A minibinder against the transcriptional regulator GlvR

The site on the HTH-type transcriptional regulator GlvR posed a problem of mixed chemistry. Its helices exposed isoleucine and methionine side chains among polar amides, while the adjoining strands and loops presented acids, bases and backbone groups. A binder had to cover the greasy parts without leaving polar groups buried and unpaired. All structures and binding effects here were model predictions, and experiments might show otherwise.

The target sequence, possibly a single domain, was: MAFFGFKDLSSLSNIDMTIYRYVTQNSDKVVYMRVRDIAQNAHVSSSSVMRFIHKIGFNSFPEFKAYLKNDTLQHKPKNTKFTYINESNFPKDIETRLMIVANTVFQSDNITTVGMGDSAFLAEYAARRIASLGFNTTAVTDPFYPLHAKLENTTNNIIFCFSVSGETTELIELINEFVNDEDVKIVCITSNENSSIAKMSRYVLNYYEKTRRLNNYYDMSSQVPVMYIIESLDRILENMIKK

The starting minibinder, 94 residues long, was: GKVTVILQAHKARKRKGKKKRDVEAEVLVVDEDLDFASVEAEDADVIEETDDYVKYRVKVEFDGQEIEVEGEVEKEEVENNPQVIYKGTVELDD

The two are predicted to dock like this:
């Protein structure tokens, strides 16, 4: 049985999974059921069914049934491959935000990129590309690195913080002492513009991407938008240099 | 020629000397060739402040000309967003 195009099973509770299995195994019957009929057959409450329906992206039960009816009778599940990047992955003002950050980079003396886990590789990638343009740039991926001592007696510093969630504890601890430092400007690259790290930052280069976790342990969220942000910034900087 | 004018605002951060403001702002001017000019707004650039907003008038020198940028920043927006951006366009004399 196809998944109705829903890919993120790790976000579903045990009750959600019970409802999901019943609906997928009985889709030909479910299109004609009321919420209470699904609840009764799956041995859950009507409230649980409605929460599940909202969780998987529908605003109402009639909307869910309309989708289910079209999907089972008229359409195959949508192909979800290879549609990873477009304008909807970014705020409408992302180009303006990139120009602001590019101007800040041009005025800086020292650039540090920081990131943990998978984001450590993005921090390293960004640092190498920006350094190739002639900027004094270093990646720091060790949460115990003495960053305060390194930046002591320096001015015009930028710290680029890479965190998908914007809640990476080790990164928060590393940058916290610079939040009120006049000699340091923090730039956040994150999928959560309302996160702790975003609120600690002066500039936010955010993107929109679905959170994916494998078994609640591993963050498998796409970072293709992060690569786009890095390379877009590099292109602006390159054009500024070549003048 | 045409230039892009950007006013950006942030919730004020704690500073040395312990002066507190509600809002910090910067003005950036950029042309199509990516020539930039920027200035941080100072207390003197505030032309009106209420409980709800701060109104700025900031002068920025660009390409030998002085550009005067006016903008109004709502304090609630700055409280709810780490960075608030306003964008406009100005025609400069050749």
């Amino acid at each position: 049985m196809a998944f109705f195009g829903f890919k993120d099973l790790s976000s579903l509770s045990n009750i959600d999974m019970t409802i999901y299995r019943y609906v997928t195994q009985n889709s030909d019957k479910v299109v004609y059921m009321r919420v209470r009929d699904i609840a009764q057959n799956a041995h859950v409450s009507s409230s649980s069914v409605m929460r599940f329906i909202h969780k998987i992206g529908f605003n109402s039960f009639p909307e869910f049934k309309a989708y289910l009816k079209n999907d089972t009778l008229q359409h195959k599940p949508k192909n979800t491959k290879f549609t990873y990047i477009n304008e909807s992955n970014f705020p409408k003002d992302i180009e303006t935000r990139l120009m602001i950050v590019a101007n800040t980079v041009f005025q800086s003396d020292n650039i540090t990129t920081v990131g943990m886990g998978d984001s450590a590789f993005l921090a390293e990638y960004a640092a190498r590309r920006i350094a190739s343009l002639g900027f004094n740039t270093t990646a720091v991926t060790d949460p115990f690195y003495p960053l305060h001592a390194k930046l002591e007696n320096t001015t015009n510093n930028i710290i680029f913080c890479f965190s998908v969630s914007g809640e990476t504890t080790e990164l928060i601890e590393l940058i916290n002492e610079f939040v009120n430092d006049e000699d340091v400007k923090i730039v956040c690259i994150t999928s959560n513009e309302n996160s702790s790290i975003a609120k600690m930052s002066r500039y936010v280069l955010n993107y929109y991407e679905k959170t994916r976790r494998l078994n609640n342990y591993y963050d498998m969220s796409s970072q293709v938008p992060v690569m786009y942000i890095i390379e877009s910034l590099d292109r602006i900087l390159e054009n500024m240099i070549k003048k | 020629g045409k230039v892009t004018v950007i006013l950006q605002a942030h919730k004020a951060r704690k500073r040395k000397g312990k002066k507190k403001r509600d809002v910090e702002a910067e003005v950036l001017v950029v042309d199509e060739d990516l020539d930039f000019a920027s200035v941080e707004a100072e207390d003197a650039d505030v032309i009106e402040e209420t409980d709800d907003y701060v109104k700025y008038r900031v002068k920025v020198e660009f390409d030998g000309q002085e550009i005067e940028v006016e903008g109004e920043v709502e304090k609630e927006e700055v409280e709810n967003n780490p960075q608030v951006i306003y964008k406009g366009t100005v025609e400069l004399d050749d």

Each step made several replacements in the best design so far and was compared with it. Below, residues numbered under 90 belong to the binder and the rest to the target.

The first step combined p.Glu40Gln and p.Gln83Ala. Glu40, on the binder's third strand, grazed target Lys185 and Arg202, while loop residue Gln83 lay against Tyr203 and hydrogen-bonded to Arg97 and the Val204 backbone. The pair was strongly disfavored by the calculation. Gln40 found no lasting partner and Ala83 only brushed Arg202, so the loss of glutamine's reach and hydrogen bonds probably contributed.

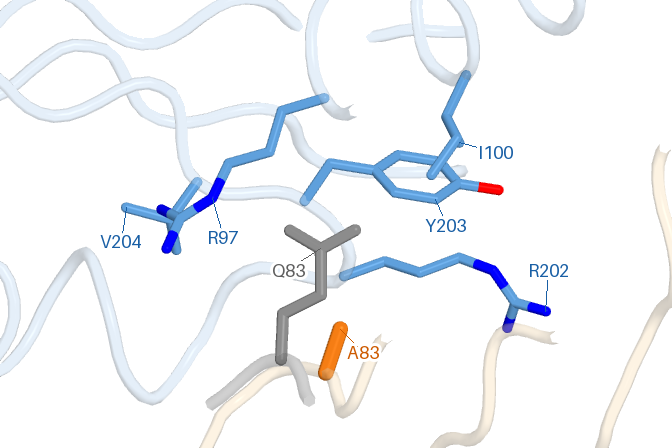
Replacement p.Gln83Ala near target Arg97, Arg202, Tyr203 and Val204, with the old side chain gray, the new one orange and target residues blue. The close-ups each come from a single predicted structure, whose polar contacts are dashed; the text follows the consensus of the predictions, so the two can differ.

Next came p.Gln8Ile, p.Leu34Gln and p.Ile85Glu, all on strands. Gln8 had touched target Ile100, Leu34 had met Met240 and bonded through its backbone to Lys243, and Ile85 had rested on Arg97 and Ile100. Predicted affinity decreased sharply. The binder shifted, with Ile8 still on Ile100, Gln34 merely skimming Met99 and Glu85 beside Asp93. Like-charge repulsion and lost hydrophobic contact were both plausible causes.

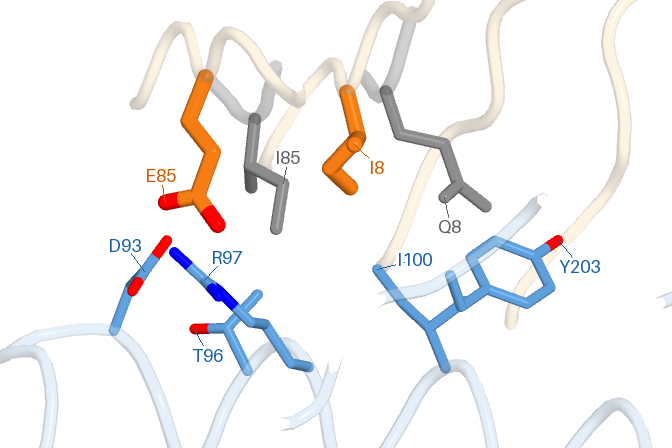
Replacements p.Ile85Glu and p.Gln8Ile with target Asp93, Thr96, Arg97, Ile100 and Tyr203.

The third step tried p.Ile6Tyr, p.Arg13Lys and p.Ile85Ala. Ile6, on the first strand, shared target Ile100 with Ile85 and also touched Thr96; loop residue Arg13 hydrogen-bonded to the Ser201 backbone. This variant was predicted to bind worse. Tyr6 added Met99, but Ala85 traded Arg97 and Ile100 for Asp93 and Thr96, and Lys13 only grazed Val179. Lysine may have been a poor substitute for arginine's broad array of hydrogen-bond donors.

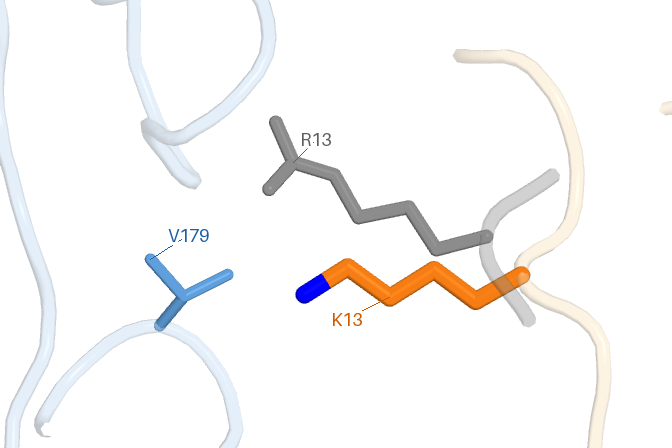
Replacement p.Arg13Lys near target Val179, with the old binder superposed on the new pose.

In p.His10Trp, p.Lys14His and p.Glu26Leu, three hydrogen-bonding positions changed together. His10, on the first strand, had bonded to the target's Arg202 backbone, loop residue Lys14 through its own backbone to Asn180, and Glu26, on the second strand, to Tyr203. The design underperformed badly in silico. It could not be placed reliably on the target, so no new contacts could be read.

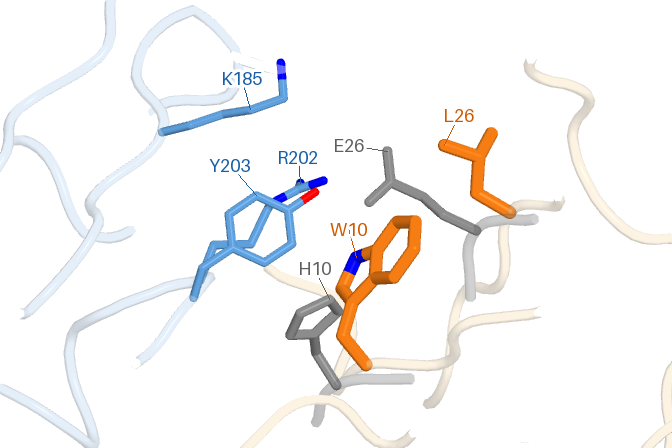
Replacements p.His10Trp and p.Glu26Leu with target Lys185, Arg202 and Tyr203.

Step five paired p.Asp35Asn with p.Pro82Val. Asp35, on the third strand, had formed a salt bridge with target Lys243, and loop residue Pro82 had touched Ala198 and Val204. The pair was predicted to strengthen binding and was carried forward. Asn35 still lay against Lys243, Val82 kept Val204, and Leu34 gained Ile236. The salt bridge was apparently dispensable, and valine may have suited the nonpolar spot, though neither replacement was tested alone.

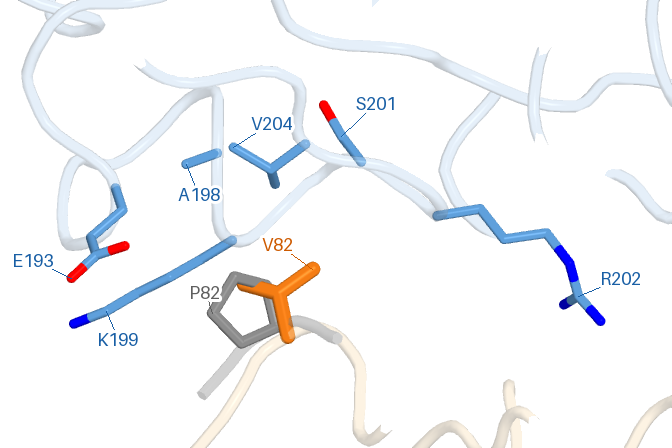
Replacement p.Pro82Val near target Ala198, Lys199, Arg202 and Val204.

On that background came p.Lys14His, p.Phe36Leu and p.Gln83Glu. Lys14 now only brushed target Asn180, Phe36 on the third strand spanned Met99, Asn103 and Met240, and Gln83 leaned on Tyr203. A large decrease in predicted affinity followed. His14 grazed Glu182, Leu36 retained only Met240, and Glu83 had no stable contact. Leucine was probably too small to bridge the helices as the aromatic ring had.

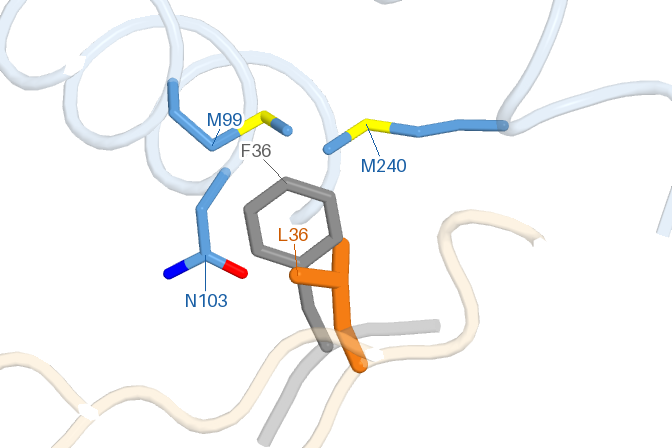
Replacement p.Phe36Leu with target Met99, Asn103 and Met240.

The seventh step introduced p.His10Tyr, p.Glu24Arg and p.Gln83Asn. His10 and the second strand's Glu24 had both held target Arg202, the latter by a salt bridge, with Gln83 on neighboring Tyr203. The calculation strongly disfavored the result. In a shifted pose, Tyr10 touched Arg202 without the backbone hydrogen bond, Arg24 paired with Glu182, and Asn83 lost contact. Neither a shorter amide nor, earlier, an acid seemed able to stand in for Gln83.

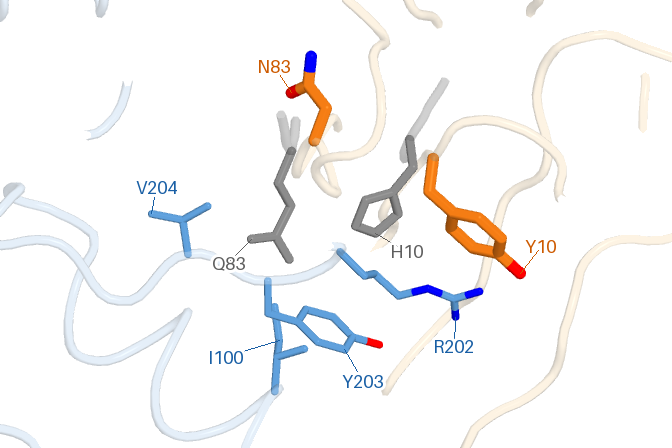
Replacements p.His10Tyr and p.Gln83Asn with target Ile100, Arg202, Tyr203 and Val204.

Then p.Gln8Asn was combined with p.Arg15Ile. Gln8 had touched target Ile100, and loop residue Arg15 had made a salt bridge with Glu182 while sitting close to Arg202. This design outperformed its parent in silico and became the best design so far. Asn8 and Ile15 stayed against Ile100 and Glu182 respectively, while Glu26 settled onto Tyr203 and Glu40 paired with Lys185. Those neighboring adjustments, or relief of repulsion from Arg202, might have helped.

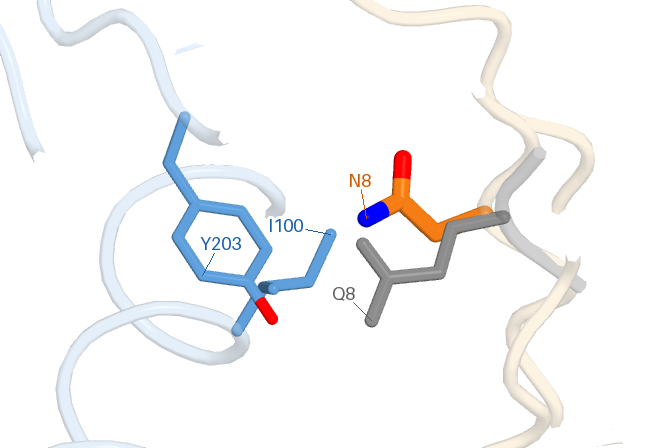
Replacement p.Gln8Asn with target Ile100 and Tyr203.

Step nine made p.His10Ile and p.Ile85Lys. His10 now touched target Tyr203 as well as bonding to Arg202, and Ile85 covered Ile100. The variant was predicted to bind far worse. No dependable binding geometry emerged, leaving the cause uncertain, although isoleucine could not supply histidine's side-chain hydrogen bond and lysine brought charge to a hydrophobic contact.

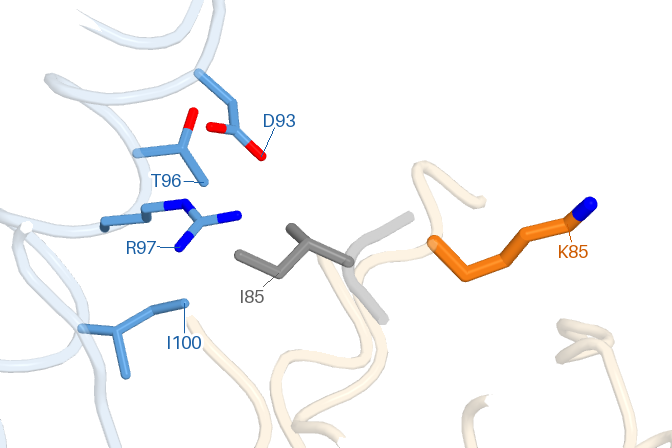
Replacement p.Ile85Lys near target Asp93, Thr96, Arg97 and Ile100, with the variant superposed on the earlier design's pose.

The next step tested p.His10Thr and p.Leu34Lys. Besides His10's hold on target Arg202 and Tyr203, this involved Leu34's contacts with Ile236 and Asn239 and its backbone bond to Lys243. Together they were predicted to weaken binding greatly. Thr10 kept both neighbors but lost the hydrogen bond, and Lys34 only skimmed the surface around Met240. A charged side chain probably sat poorly on this largely nonpolar patch.

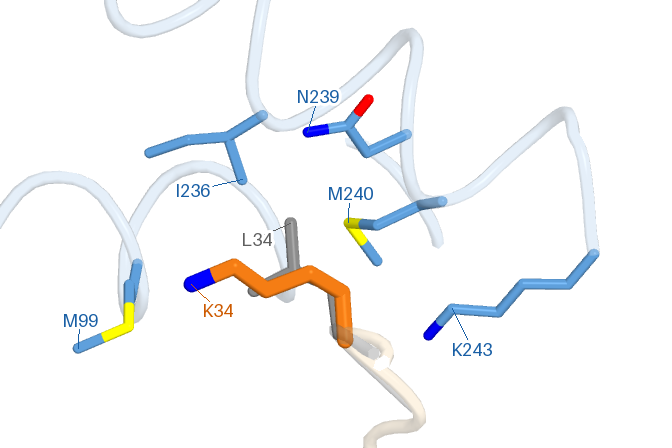
Replacement p.Leu34Lys with target Met99, Ile236, Asn239, Met240 and Lys243.

With p.Arg13Asn and p.Leu34Glu, the leucine against target Ile236 changed again, alongside an arginine that now bonded to the Asp181 and Val184 backbones. Predicted affinity fell steeply. Asn13 scarcely reached Val179 and Asn180. Glu34 kept the backbone bond to Lys243 and hydrogen-bonded to Asn239 but left Ile236, suggesting that a polar bond did not make up for leucine's hydrophobic contact.

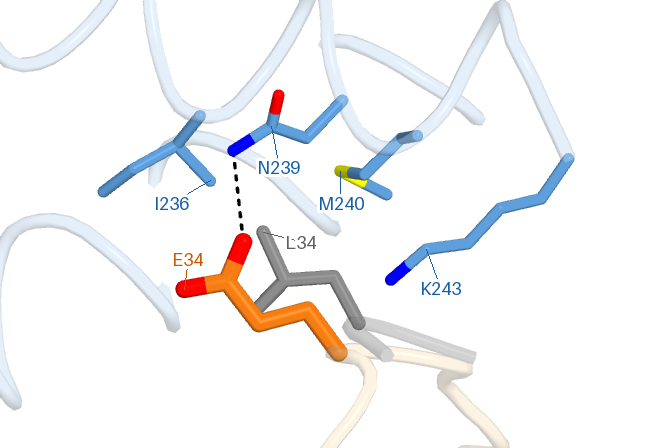
Replacement p.Leu34Glu with target Ile236, Asn239, Met240 and Lys243.

Step twelve brought p.Glu26Val and p.Val82Gln. Glu26 had lain against and hydrogen-bonded to target Tyr203, and Val82 had touched Val204. The design was heavily disfavored by the calculation. Val26 met Asn103 instead and Gln82 met Lys199. Both had left the target strand carrying Tyr203 and Val204, perhaps because polar and nonpolar character were now in the wrong places.

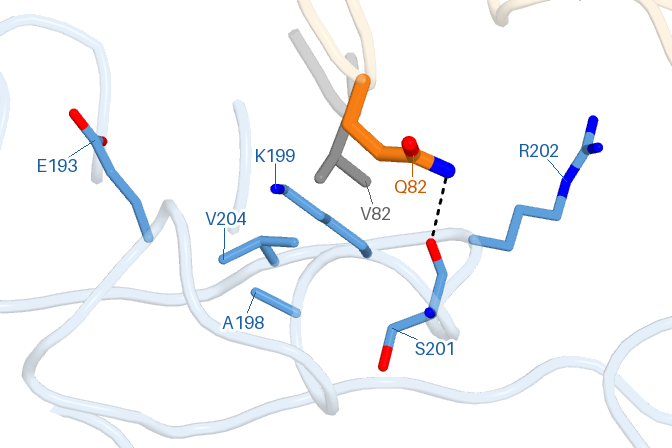
Replacement p.Val82Gln near target Ala198, Lys199, Arg202 and Val204.

Charges changed in p.Asn8Lys and p.Arg13Glu. Asn8 had touched target Ile100, and Arg13 had made its backbone bonds despite the nearby positive charge of Arg202. The variant substantially underperformed in silico. The binder moved, with Lys8 still on Ile100 and Glu13 forming a salt bridge to Arg202. That pairing looked attractive, but glutamate could not donate hydrogen bonds to backbone carbonyls, which may have mattered more.

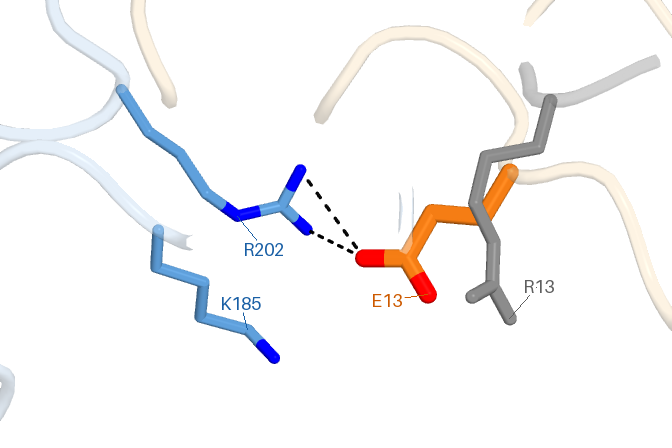
Replacement p.Arg13Glu near target Lys185 and Arg202, with the old binder superposed on the new pose.

Methionine was tried at two sites through p.Arg13Met and p.Ile85Met, replacing the arginine bonded to target Asp181 and Val184 and the isoleucine on Ile100. Binding was predicted to be much weaker. Met85 touched a longer stretch of helix, from Asp93 to Ile100, whereas Met13 made only glancing contacts. Length without hydrogen-bond donors appeared insufficient at position 13, though Met85 could have shared the blame.

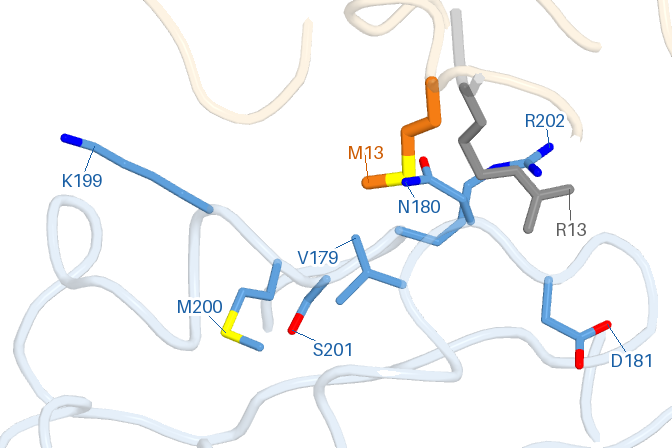
Replacement p.Arg13Met with target Val179 to Asp181 and Lys199 to Arg202.

Step fifteen combined p.Ile15Arg, p.Ala41Leu and p.Ala44Glu. Ile15 had touched target Glu182, while the two loop alanines had no persistent target contact. Predicted affinity increased, and all three were kept. Arg15 lay against Glu182, again near Arg202, and Leu41 and Glu44 stayed clear of the target. Elsewhere, Glu26 gained a salt bridge with Arg202, His10 bonded to that residue's side chain instead of its backbone, and Arg13 bonded to the Lys199 backbone. The replaced residues' own contacts did not explain the gain, and arginine's return weakened the idea that removing it had helped earlier.

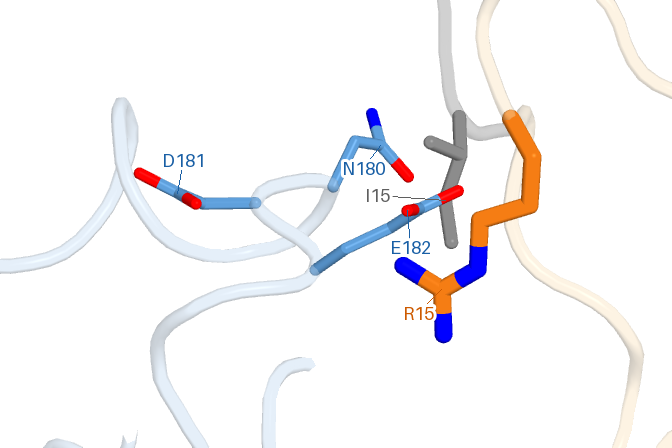
Replacement p.Ile15Arg with target Asn180, Asp181 and Glu182.

That design was the best overall, with a confidently modelled interface, and was predicted to bind far better than the start. It retained p.Gln8Asn, p.Asp35Asn, p.Ala41Leu, p.Ala44Glu and p.Pro82Val.

Its sequence was: GKVTVILNAHKARKRKGKKKRDVEAEVLVVDEDLNFASVELEDEDVIEETDDYVKYRVKVEFDGQEIEVEGEVEKEEVENNVQVIYKGTVELDD

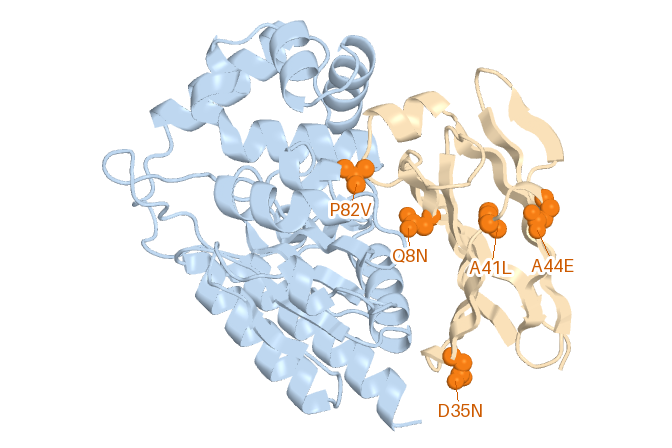
The final complex, with the target pale blue, the binder pale orange and side chains differing from the start as orange spheres.

Since no replacement was tested alone, the lessons remained inferences. On the target's helices, the predictions favored hydrophobic cover: binder Ile6, Leu28 and Ile85 around Ile100, Leu34 against Ile236 and Met240, and aromatic Phe36 across Met99, Asn103 and Met240, with Ser38 hydrogen-bonding to Asn103 and Gln107. At the target's strands and loops, they favored polar partners: His10, Glu26 and Glu40 around Arg202, Arg13 donating to backbone groups, and Gln83 reaching Arg97, Tyr203 and the Val204 backbone, beside a small nonpolar residue at 82. Positions 8, 15 and 35 tolerated some change. The predictions argued against polar or charged side chains at 34, charge at 85, a smaller residue at 36, nonpolar residues at 26, and giving up His10, Arg13 or Gln83, even where the variant gained a salt bridge.